Side-chain replacements in a minibinder against methylated-DNA--protein-cysteine methyltransferase

The surface this binder covers is part loop and part helix, with acidic side chains along one loop and a mix of basic, aromatic and small residues on the helices. It belongs to methylated-DNA--protein-cysteine methyltransferase, a DNA repair protein, here from the Terrabacteria group.

Target sequence: MLDSKTTYRSPIGLMTLASDGQHLTGLWLANQAHFAETLADDAVTNDTLQVFIDTKSWLASYFAGHQPSIASLPLAPAGSAFRQAVWQILCEIPYGELVTYGEIAKKLAVTMEKASMSSQAVGGAVGHNPISIIIPCHRVVGASGSLTGYAGGMDAKVGLLTLEGVDMTSVFIPKTAIKKPT

Starting minibinder, 67 residues: SREEARRELLRFLKRIINFLYEQLDLVLAEADNPDSEETRAAYAAIQAVLERVKKIYEELKEYFRKN

Structure prediction before any mutation:
């Protein structure tokens, strides 16, 4: 199977989608950190691939303010077992709700039978999410609602959370510039 | 072909970069104490190698673009 790509123009900018022919393997915002990290350099444009049509329909519904289910999309993000575990937790965060890096780390510590889990390691995995929006890394915040770290940038994160109806008075932008995930 | 060989080299370096990013996560996730001197030193060593490989990747991309 050939790796394929397409583009989608969204209200928050141009997006690049990637697929292995049957699964969505990437969705990146223009200028995001780690852009196209898992996309093959020789991926070919294929605007008519069914998974791209389905993903573009999902995105259109999402940006129209609906809550389309990700269960209808065949996702195959590439990454380590640790990253896969983090991304599965992200997929469980309900639309319009937030979790902290620490809460994710606590859940992972239980799952992996460890006394604790590094929030920095979680931050690395969240920042390397290859399927933005659909795997909802924008719903992850720092302690007390700090809007730290989003690969697509703070404007995109605020826009997505506002679209989802998050109470923006419960979050804040720290005085220092947004730190990029590792 | 020359272009194919260049593309394969860049793909190989990109795989190494991705592997090193994953090792940064794992060194912290697998540590009993991620704040220990041993863990911080391992993280810093991996990060230093990662930054060097990223620089090589970008320099080769530019060289191939020009030549």
């Amino acid at each position: 199977m050939l790796d394929s790509k397409t583009t989608y123009r969204s209200p928050i900018g141009l997006m690049t989608l990637a697929s292995d022919g049957q699964h969505l393997t990437g969705l990146w915002l223009a200028n995001q950190a780690h852009f196209a990290e898992t996309l093959a350099d020789d991926a070919v444009t294929n605007d008519t691939l069914q998974v791209f049509i389905d993903t573009k329909s999902w995105l259109a519904s999402y940006f129209a303010g609906h809550q389309p289910s990700i269960a209808s999309l065949p996702l195959a993000p590439a990454g380590s077992a640790f990253r896969q575990a983090v991304w599965q937790i992200l997929c469980e965060i309900p639309y319009g709700e937030l979790v902290t890096y620490g809460e994710i780390a606590k859940k992972l510590a239980v799952t992996m039978e460890k006394a604790s889990m590094s929030s920095q390691a979680v931050g690395g995995a969240v920042g390397h999410n290859p399927i933005s929006i659909i795997i909802p890394c924008h719903r992850v915040v720092g302690a007390s609602g700090s809007l730290t770290g989003y690969a697509g940038g703070m404007d995109a994160k605020v826009g997505l959370l506002t679209l989802e109806g998050v109470d923006m008075t419960s979050v804040f932008i720290p005085k220092t510039a947004i730190k990029k995930p590792t | 072909s020359r272009e194919e060989a260049r593309r394969e080299l860049l793909r190989f370096l990109k795989r190494i970069i991705n592997f090193l990013y994953e090792q940064l996560d794992l060194v912290l996730a697998e540590a009993d104490n991620p704040d220990s001197e041993e863990t911080r030193a391992a993280y810093a060593a991996i990060q230093a190698v990662l930054e060097r490989v990223k620089k090589i990747y970008e320099e080769l991309k530019e060289y191939f673009r020009k030549n």

All structures and binding outcomes here come from computation, not from experiment.

The binder initially works mostly through its first helix. Its Arg11, Lys14 and Asn18 meet the target's acidic loop, Ala36 to Asp42, while its Glu22 and Asp25 lie against target Arg83. Each candidate makes replacements in the parent sequence, meaning the best binder design so far.

1. With serine in place of Glu22 and lysine in place of Ala31, the candidate is expected to be a much weaker binder. Glu22 hydrogen-bonds to the backbone of target Ser80 and rests against target Arg83, and serine may be too short to do the same. Ala31, in the binder's loop, only grazes target Lys114. The candidate has no reliable modelled pose, and the two effects cannot be separated.

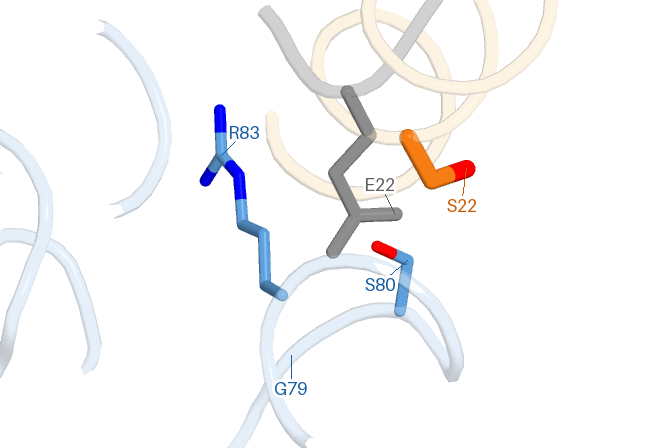
Serine in place of Glu22 near target Gly79, Ser80 and Arg83, with the old side chain gray, the new one orange and target residues blue. In every panel, a dashed line is a polar contact in that particular model; a bond that most other predictions lack is treated as absent in the text.

2. Tyrosine in place of Lys14, with glutamine in place of Ala31, is expected to give a much weaker binder. Lys14 hydrogen-bonds to the target backbone at Ala36 and Leu39, leans on target Glu37 and pairs with target Asp41. Tyrosine has no positive charge to offer this acidic loop. That is a plausible cost, but the new contacts are uncertain and the glutamine may contribute.

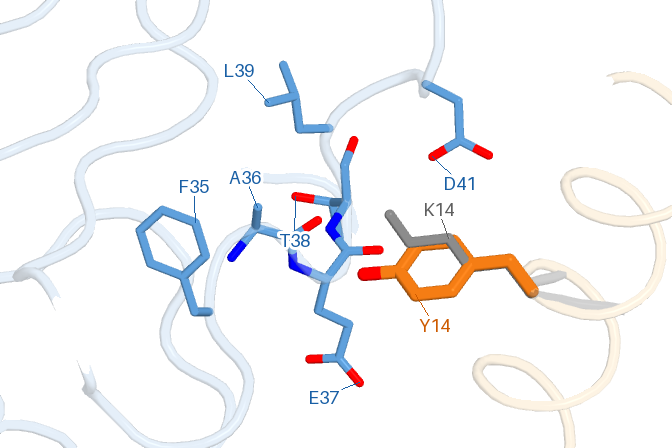
Tyrosine in place of Lys14, overlaid on the parent's pose beside target Ala36, Glu37, Leu39 and Asp41.

3. Glutamate in place of Ala31, on its own, is expected to make a weaker binder. An acid near target Lys114 might look attractive, but the alanine hardly reaches that residue and the candidate cannot be placed with confidence. The contacts do not explain this loss.

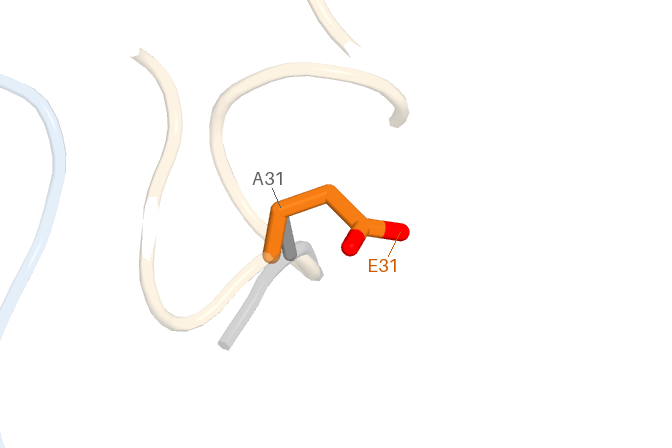
Glutamate in place of Ala31, with no target residue near enough to draw.

4. A candidate with leucine in place of Tyr21 and threonine in place of Asp25 is expected to be a much weaker binder. Tyr21 lies against target His34 and His128, while Asp25 touches target Phe82 and forms a salt bridge with target Arg83. No dependable pose emerges, perhaps because the middle of the helix loses an aromatic ring and a charge at once.

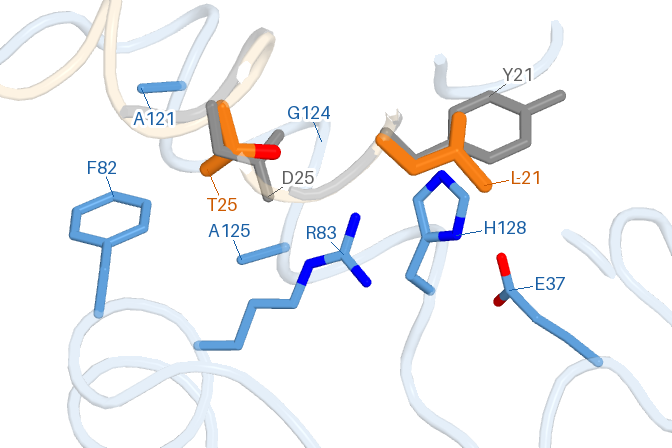
Leucine in place of Tyr21 and threonine in place of Asp25, overlaid on the parent's pose near target Phe82, Arg83 and His128.

5. Put tryptophan in place of Ala29 and aspartate in place of Ala31, and a much weaker binder is expected. Ala29 fits against target Phe82 and Met117, and its backbone hydrogen-bonds to target Lys114. An indole may be too big for that spot, though the new arrangement is unresolved and the aspartate could also hurt, as glutamate does in candidate 3.

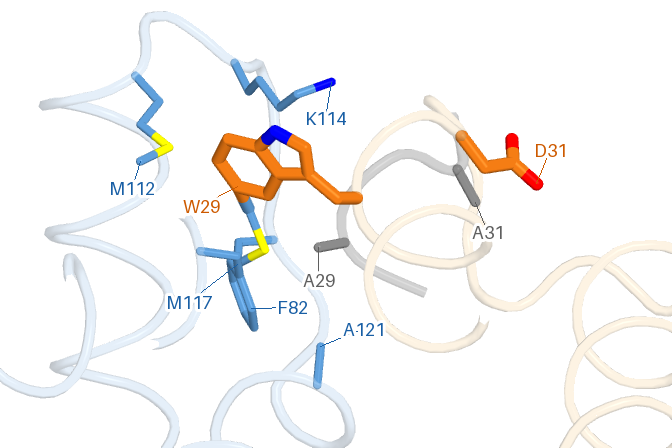
Tryptophan in place of Ala29 and aspartate in place of Ala31, with target Phe82, Lys114 and Met117.

6. Glutamine in place of Asp25 and phenylalanine in place of Tyr43 together are expected to make a much weaker binder. The first removes the charge that pairs with target Arg83. The second, on the binder's second helix, removes the hydroxyl available to hydrogen-bond with target Gln120. Either loss could matter, and there is no trustworthy pose to consult.

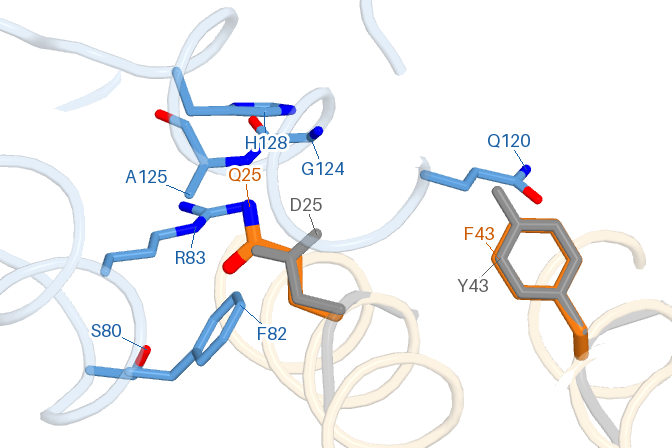
Glutamine in place of Asp25 and phenylalanine in place of Tyr43, overlaid on the parent's pose with target Phe82, Arg83 and Gln120.

7. With glycine in place of Leu10 and aspartate in place of Tyr21, the expectation is a weaker binder. Leu10 only brushes target Asp41, but glycine tends to loosen a helix. Aspartate lacks the broad ring that Tyr21 presents to target His34 and His128. Both explanations are inferences, since the binding geometry is uncertain.

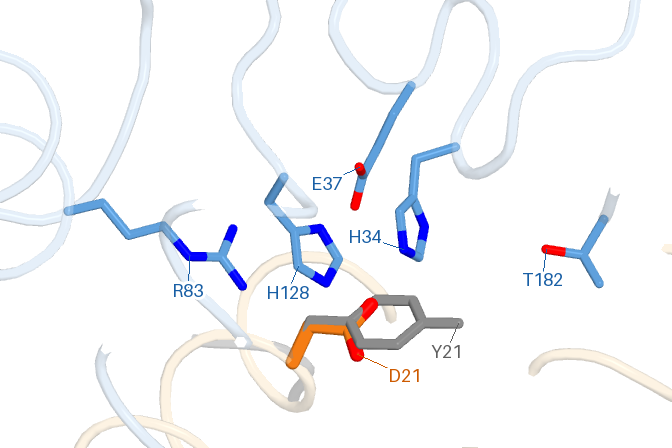
Aspartate in place of Tyr21, among target His34, Glu37, Arg83 and His128.

8. Phenylalanine in place of Leu26, plus glutamine in place of Glu30, is expected to yield a much weaker binder. Both original residues are peripheral, with Leu26 skimming target Phe82 and Glu30 skimming target Lys114. The candidate finds no convincing pose, and such faint contacts do not account for so large a drop.

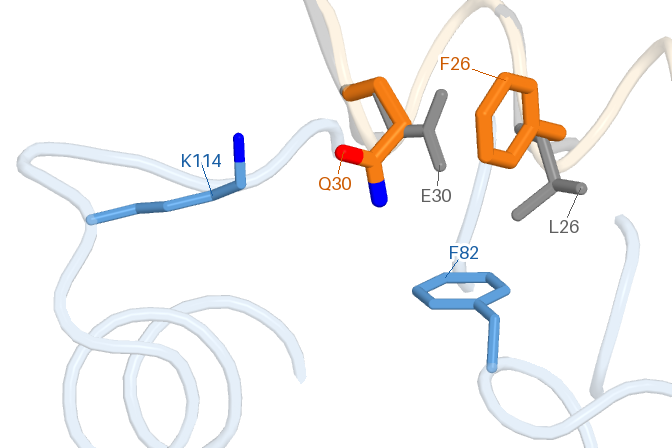
Phenylalanine in place of Leu26 and glutamine in place of Glu30, beside target Phe82 and Lys114.

9. The candidate carrying histidine in place of Lys14 and leucine in place of Ala29 is expected to be a weaker binder. Histidine is shorter than lysine and mostly neutral, so it probably serves the target's acidic loop less well. Leucine may crowd target Phe82 and Met117. This reading agrees with candidates 2 and 5, but no reliable structure supports it.

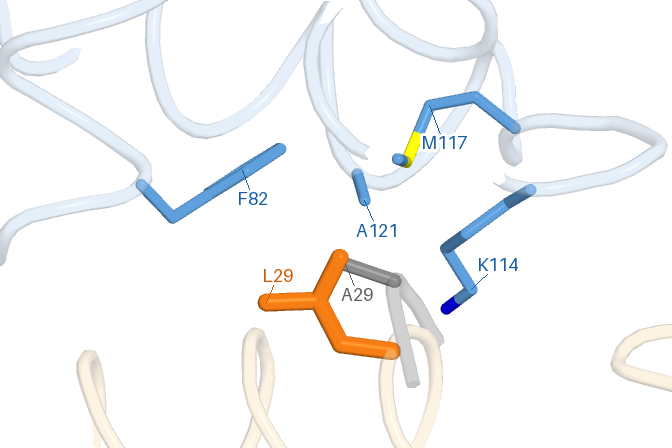
Leucine in place of Ala29, with target Phe82, Lys114, Met117 and Ala121.

10. With phenylalanine in place of Arg7 and aspartate in place of Asn18, a much weaker binder is expected. Arg7 scarcely meets target Asp42, whereas Asn18 rests on target Glu37 and hydrogen-bonds to its backbone. Removing a positive charge and adding a negative one opposite an acidic loop could cause repulsion, although the new contacts cannot be assigned.

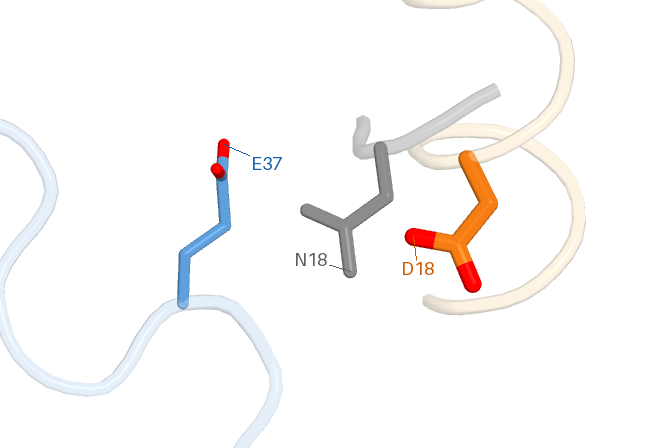
Aspartate in place of Asn18, next to target Glu37.

11. Glutamate in place of Asp25 is expected to make a stronger binder. The salt bridge to target Arg83 and the contact with target Phe82 remain, and the longer side chain now also packs against target Arg83 and Gly124. Binder Asn18 gains a hydrogen bond to that arginine and binder Glu22 a salt bridge, while binder Lys14 loses its pairing with target Asp41. One extra methylene seems to improve the fit while preserving the charge. This becomes the parent sequence.

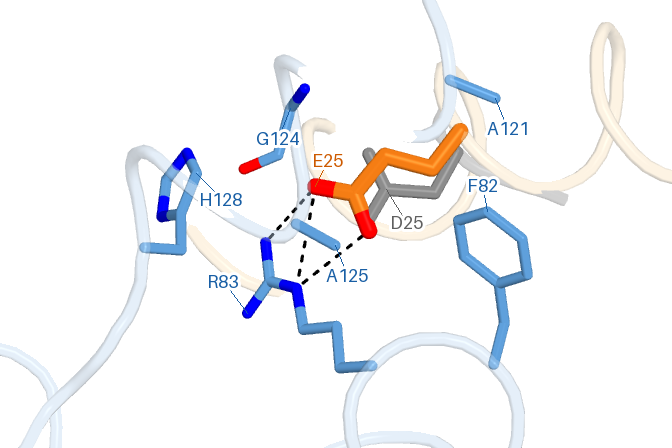
Glutamate in place of Asp25, with target Phe82, Arg83, Gly124 and Ala125.

12. With glutamate in place of Leu26, the candidate is expected to bind about as well as the parent sequence. Leucine only grazes target Phe82, and glutamate does little more against target Ser80 and Phe82. That suggests an edge position where a hydrophobic side chain is not required. The replacement is not kept.

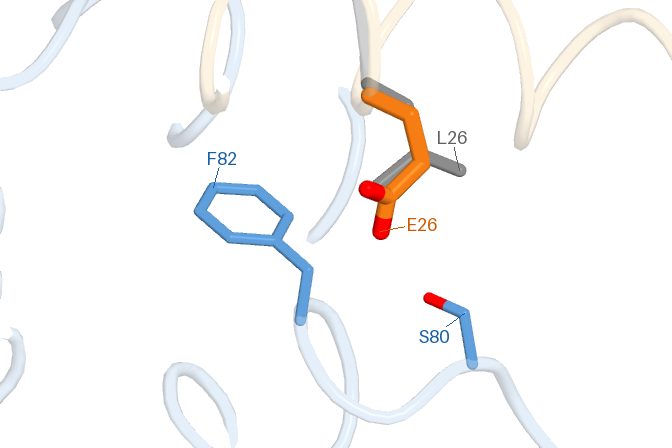
Glutamate in place of Leu26, near target Ser80 and Phe82.

13. Glutamine in place of Glu22, combined with isoleucine in place of Glu25, is expected to produce a much weaker binder. Both glutamates form salt bridges with target Arg83, so the pair of replacements strips that arginine of both partners. Isoleucine also branches close to the backbone and may fit poorly by target Phe82 and Gly124. No credible pose is available to check either idea.

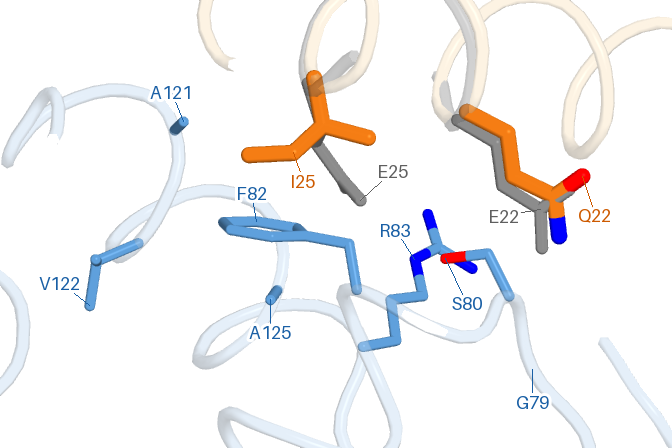
Glutamine in place of Glu22 and isoleucine in place of Glu25, overlaid on the parent's pose with target Ser80, Phe82 and Arg83.

14. Histidine in place of Arg11 and valine in place of Leu28 are expected to leave a much weaker binder. In this parent sequence Arg11 forms a salt bridge with target Asp41, and histidine keeps the contact but offers a hydrogen bond instead. Leu28 covers target Gln120 and Ala121, while the shorter valine meets target Ser118 and Ala121. Binder Ala29 also loses its backbone hydrogen bond to target Lys114, and binder Pro34 comes off target Ser118. That end of the helix may be seated less well, though neither replacement is tested alone.

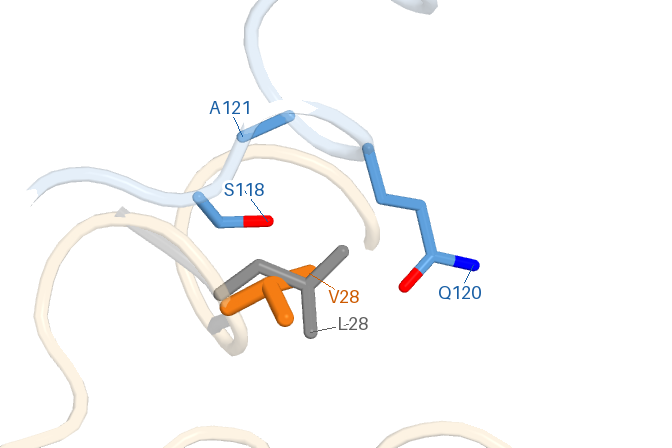
Valine in place of Leu28, with target Ser118, Gln120 and Ala121.

15. Tryptophan in place of both Arg11 and Asn18 is expected to give a stronger binder. Trp11 stays against target Asp41 without the salt bridge. Trp18 gives up the hydrogen bond to target Arg83 but spreads from target Glu37 onto Thr38 and Ala78, spanning two target loops. The broader packing is a likely source of the gain, although the credit belongs to the pair. Both tryptophans enter the parent sequence.

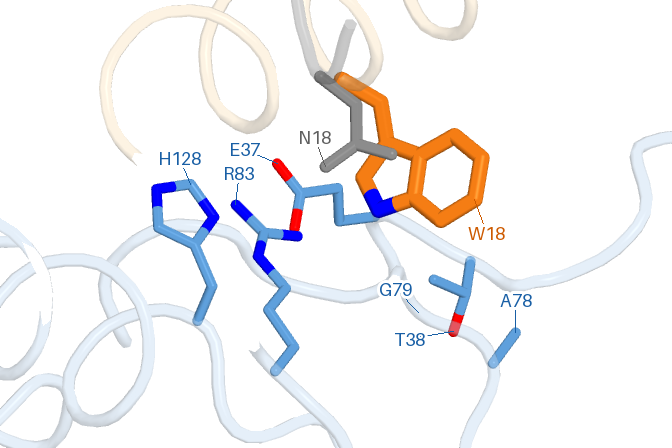
Tryptophan in place of Asn18, with target Glu37, Thr38, Ala78 and Arg83.

16. A candidate with aspartate in place of Glu22 and glutamate in place of Tyr43 is expected to be a much weaker binder. Asp22 still hydrogen-bonds to target Ser80 and pairs with target Arg83, but no longer packs against them. Glu43 loses the hydrogen bond to target Gln120 and finds no lasting substitute. Binder Arg7 settles onto target Asp41, while binder Trp18 and Glu25 leave target Ala78 and Phe82, respectively. Keeping the salt bridge is apparently not enough to offset these losses.

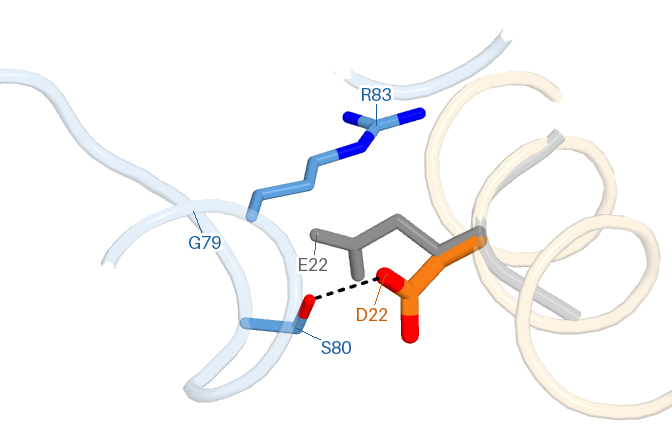
Aspartate in place of Glu22, with target Gly79, Ser80 and Arg83.

17. With tyrosine in place of Arg7 and glutamine in place of Glu22, a stronger binder is expected. Arg7 hardly reaches target Asp41, whereas Tyr7 lies against target Asp41 and Asp42, hydrogen-bonding to both backbones and to the Asp42 side chain. Gln22 loses the salt bridge but still rests on target Arg83 and bonds to the backbone of target Ser80. Binder Lys14 regains its bonds to target Leu39 and Asp41, binder Trp18 reaches target Gly79, and binder Trp11 leaves target Asp41. Both replacements join the parent sequence. Since glutamine is acceptable here, candidate 13 probably suffers from its isoleucine or from losing both acids together.

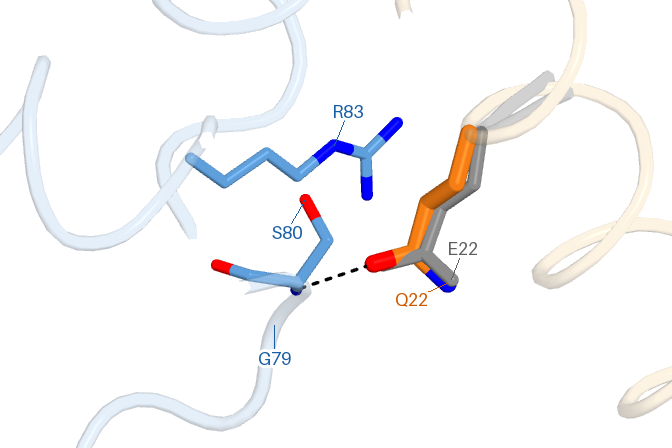
Glutamine in place of Glu22, with target Gly79, Ser80 and Arg83.

18. Leucine in place of Tyr7, with histidine in place of Glu30, is expected to leave binding about the same. Leu7 loses the tyrosine's hydrogen bonds and only brushes target Asp41. His30 is as marginal against target Lys114 as the glutamate, while binder Leu26 now packs against target Phe82. Either Tyr7 matters less than its contacts suggest, or the other changes compensate. The parent sequence is retained.

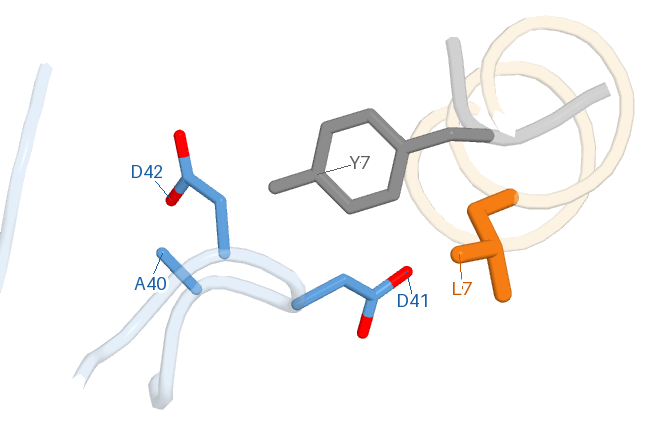
Leucine in place of Tyr7, near target Ala40, Asp41 and Asp42.

The best design overall is candidate 17, which has a confidently modelled interface and is expected to be a much stronger binder than the starting design. It carries tyrosine in place of Arg7, tryptophan in place of Arg11 and Asn18, glutamine in place of Glu22 and glutamate in place of Asp25.

Final sequence: SREEARYELLWFLKRIIWFLYQQLELVLAEADNPDSEETRAAYAAIQAVLERVKKIYEELKEYFRKN

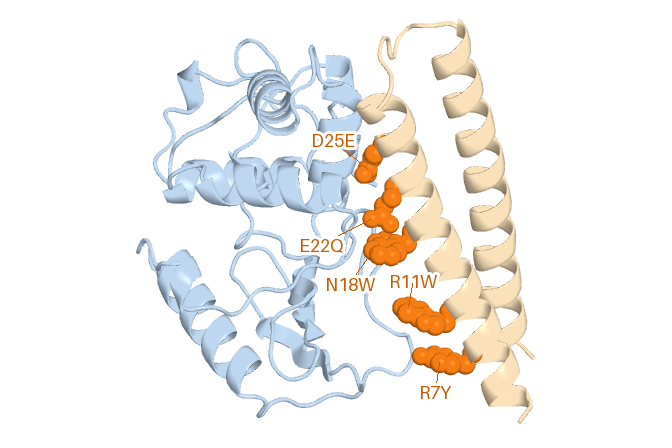
The whole final complex, with the target pale blue, the binder pale orange and side chains that differ from the start as orange spheres.

Against this target, the predictions favor a helix that puts glutamate at binder position 25, where it can pair with target Arg83 and pack against target Phe82 and Gly124. Binder position 22 appears to need a long polar side chain that reaches the backbone of target Ser80, but it need not be charged. Along the acidic loop, the favored binder keeps Lys14 and adds aromatics: Trp18 bridging two target loops, Trp11 on target Leu39 and Ala40, and Tyr7, which looks replaceable. Each aromatic arrives with another replacement, so its individual worth is uncertain.

The predictions also favor keeping binder Tyr21 against target His34 and His128, binder Leu28 and Tyr43 at target Gln120, and small residues at binder positions 29 and 31, though most of that evidence comes from paired replacements. They argue against removing the charge at position 14 or 25, shortening the side chain at 22 or 28, placing an acid at 18, 21 or 43, and adding bulk where the first helix runs into the loop.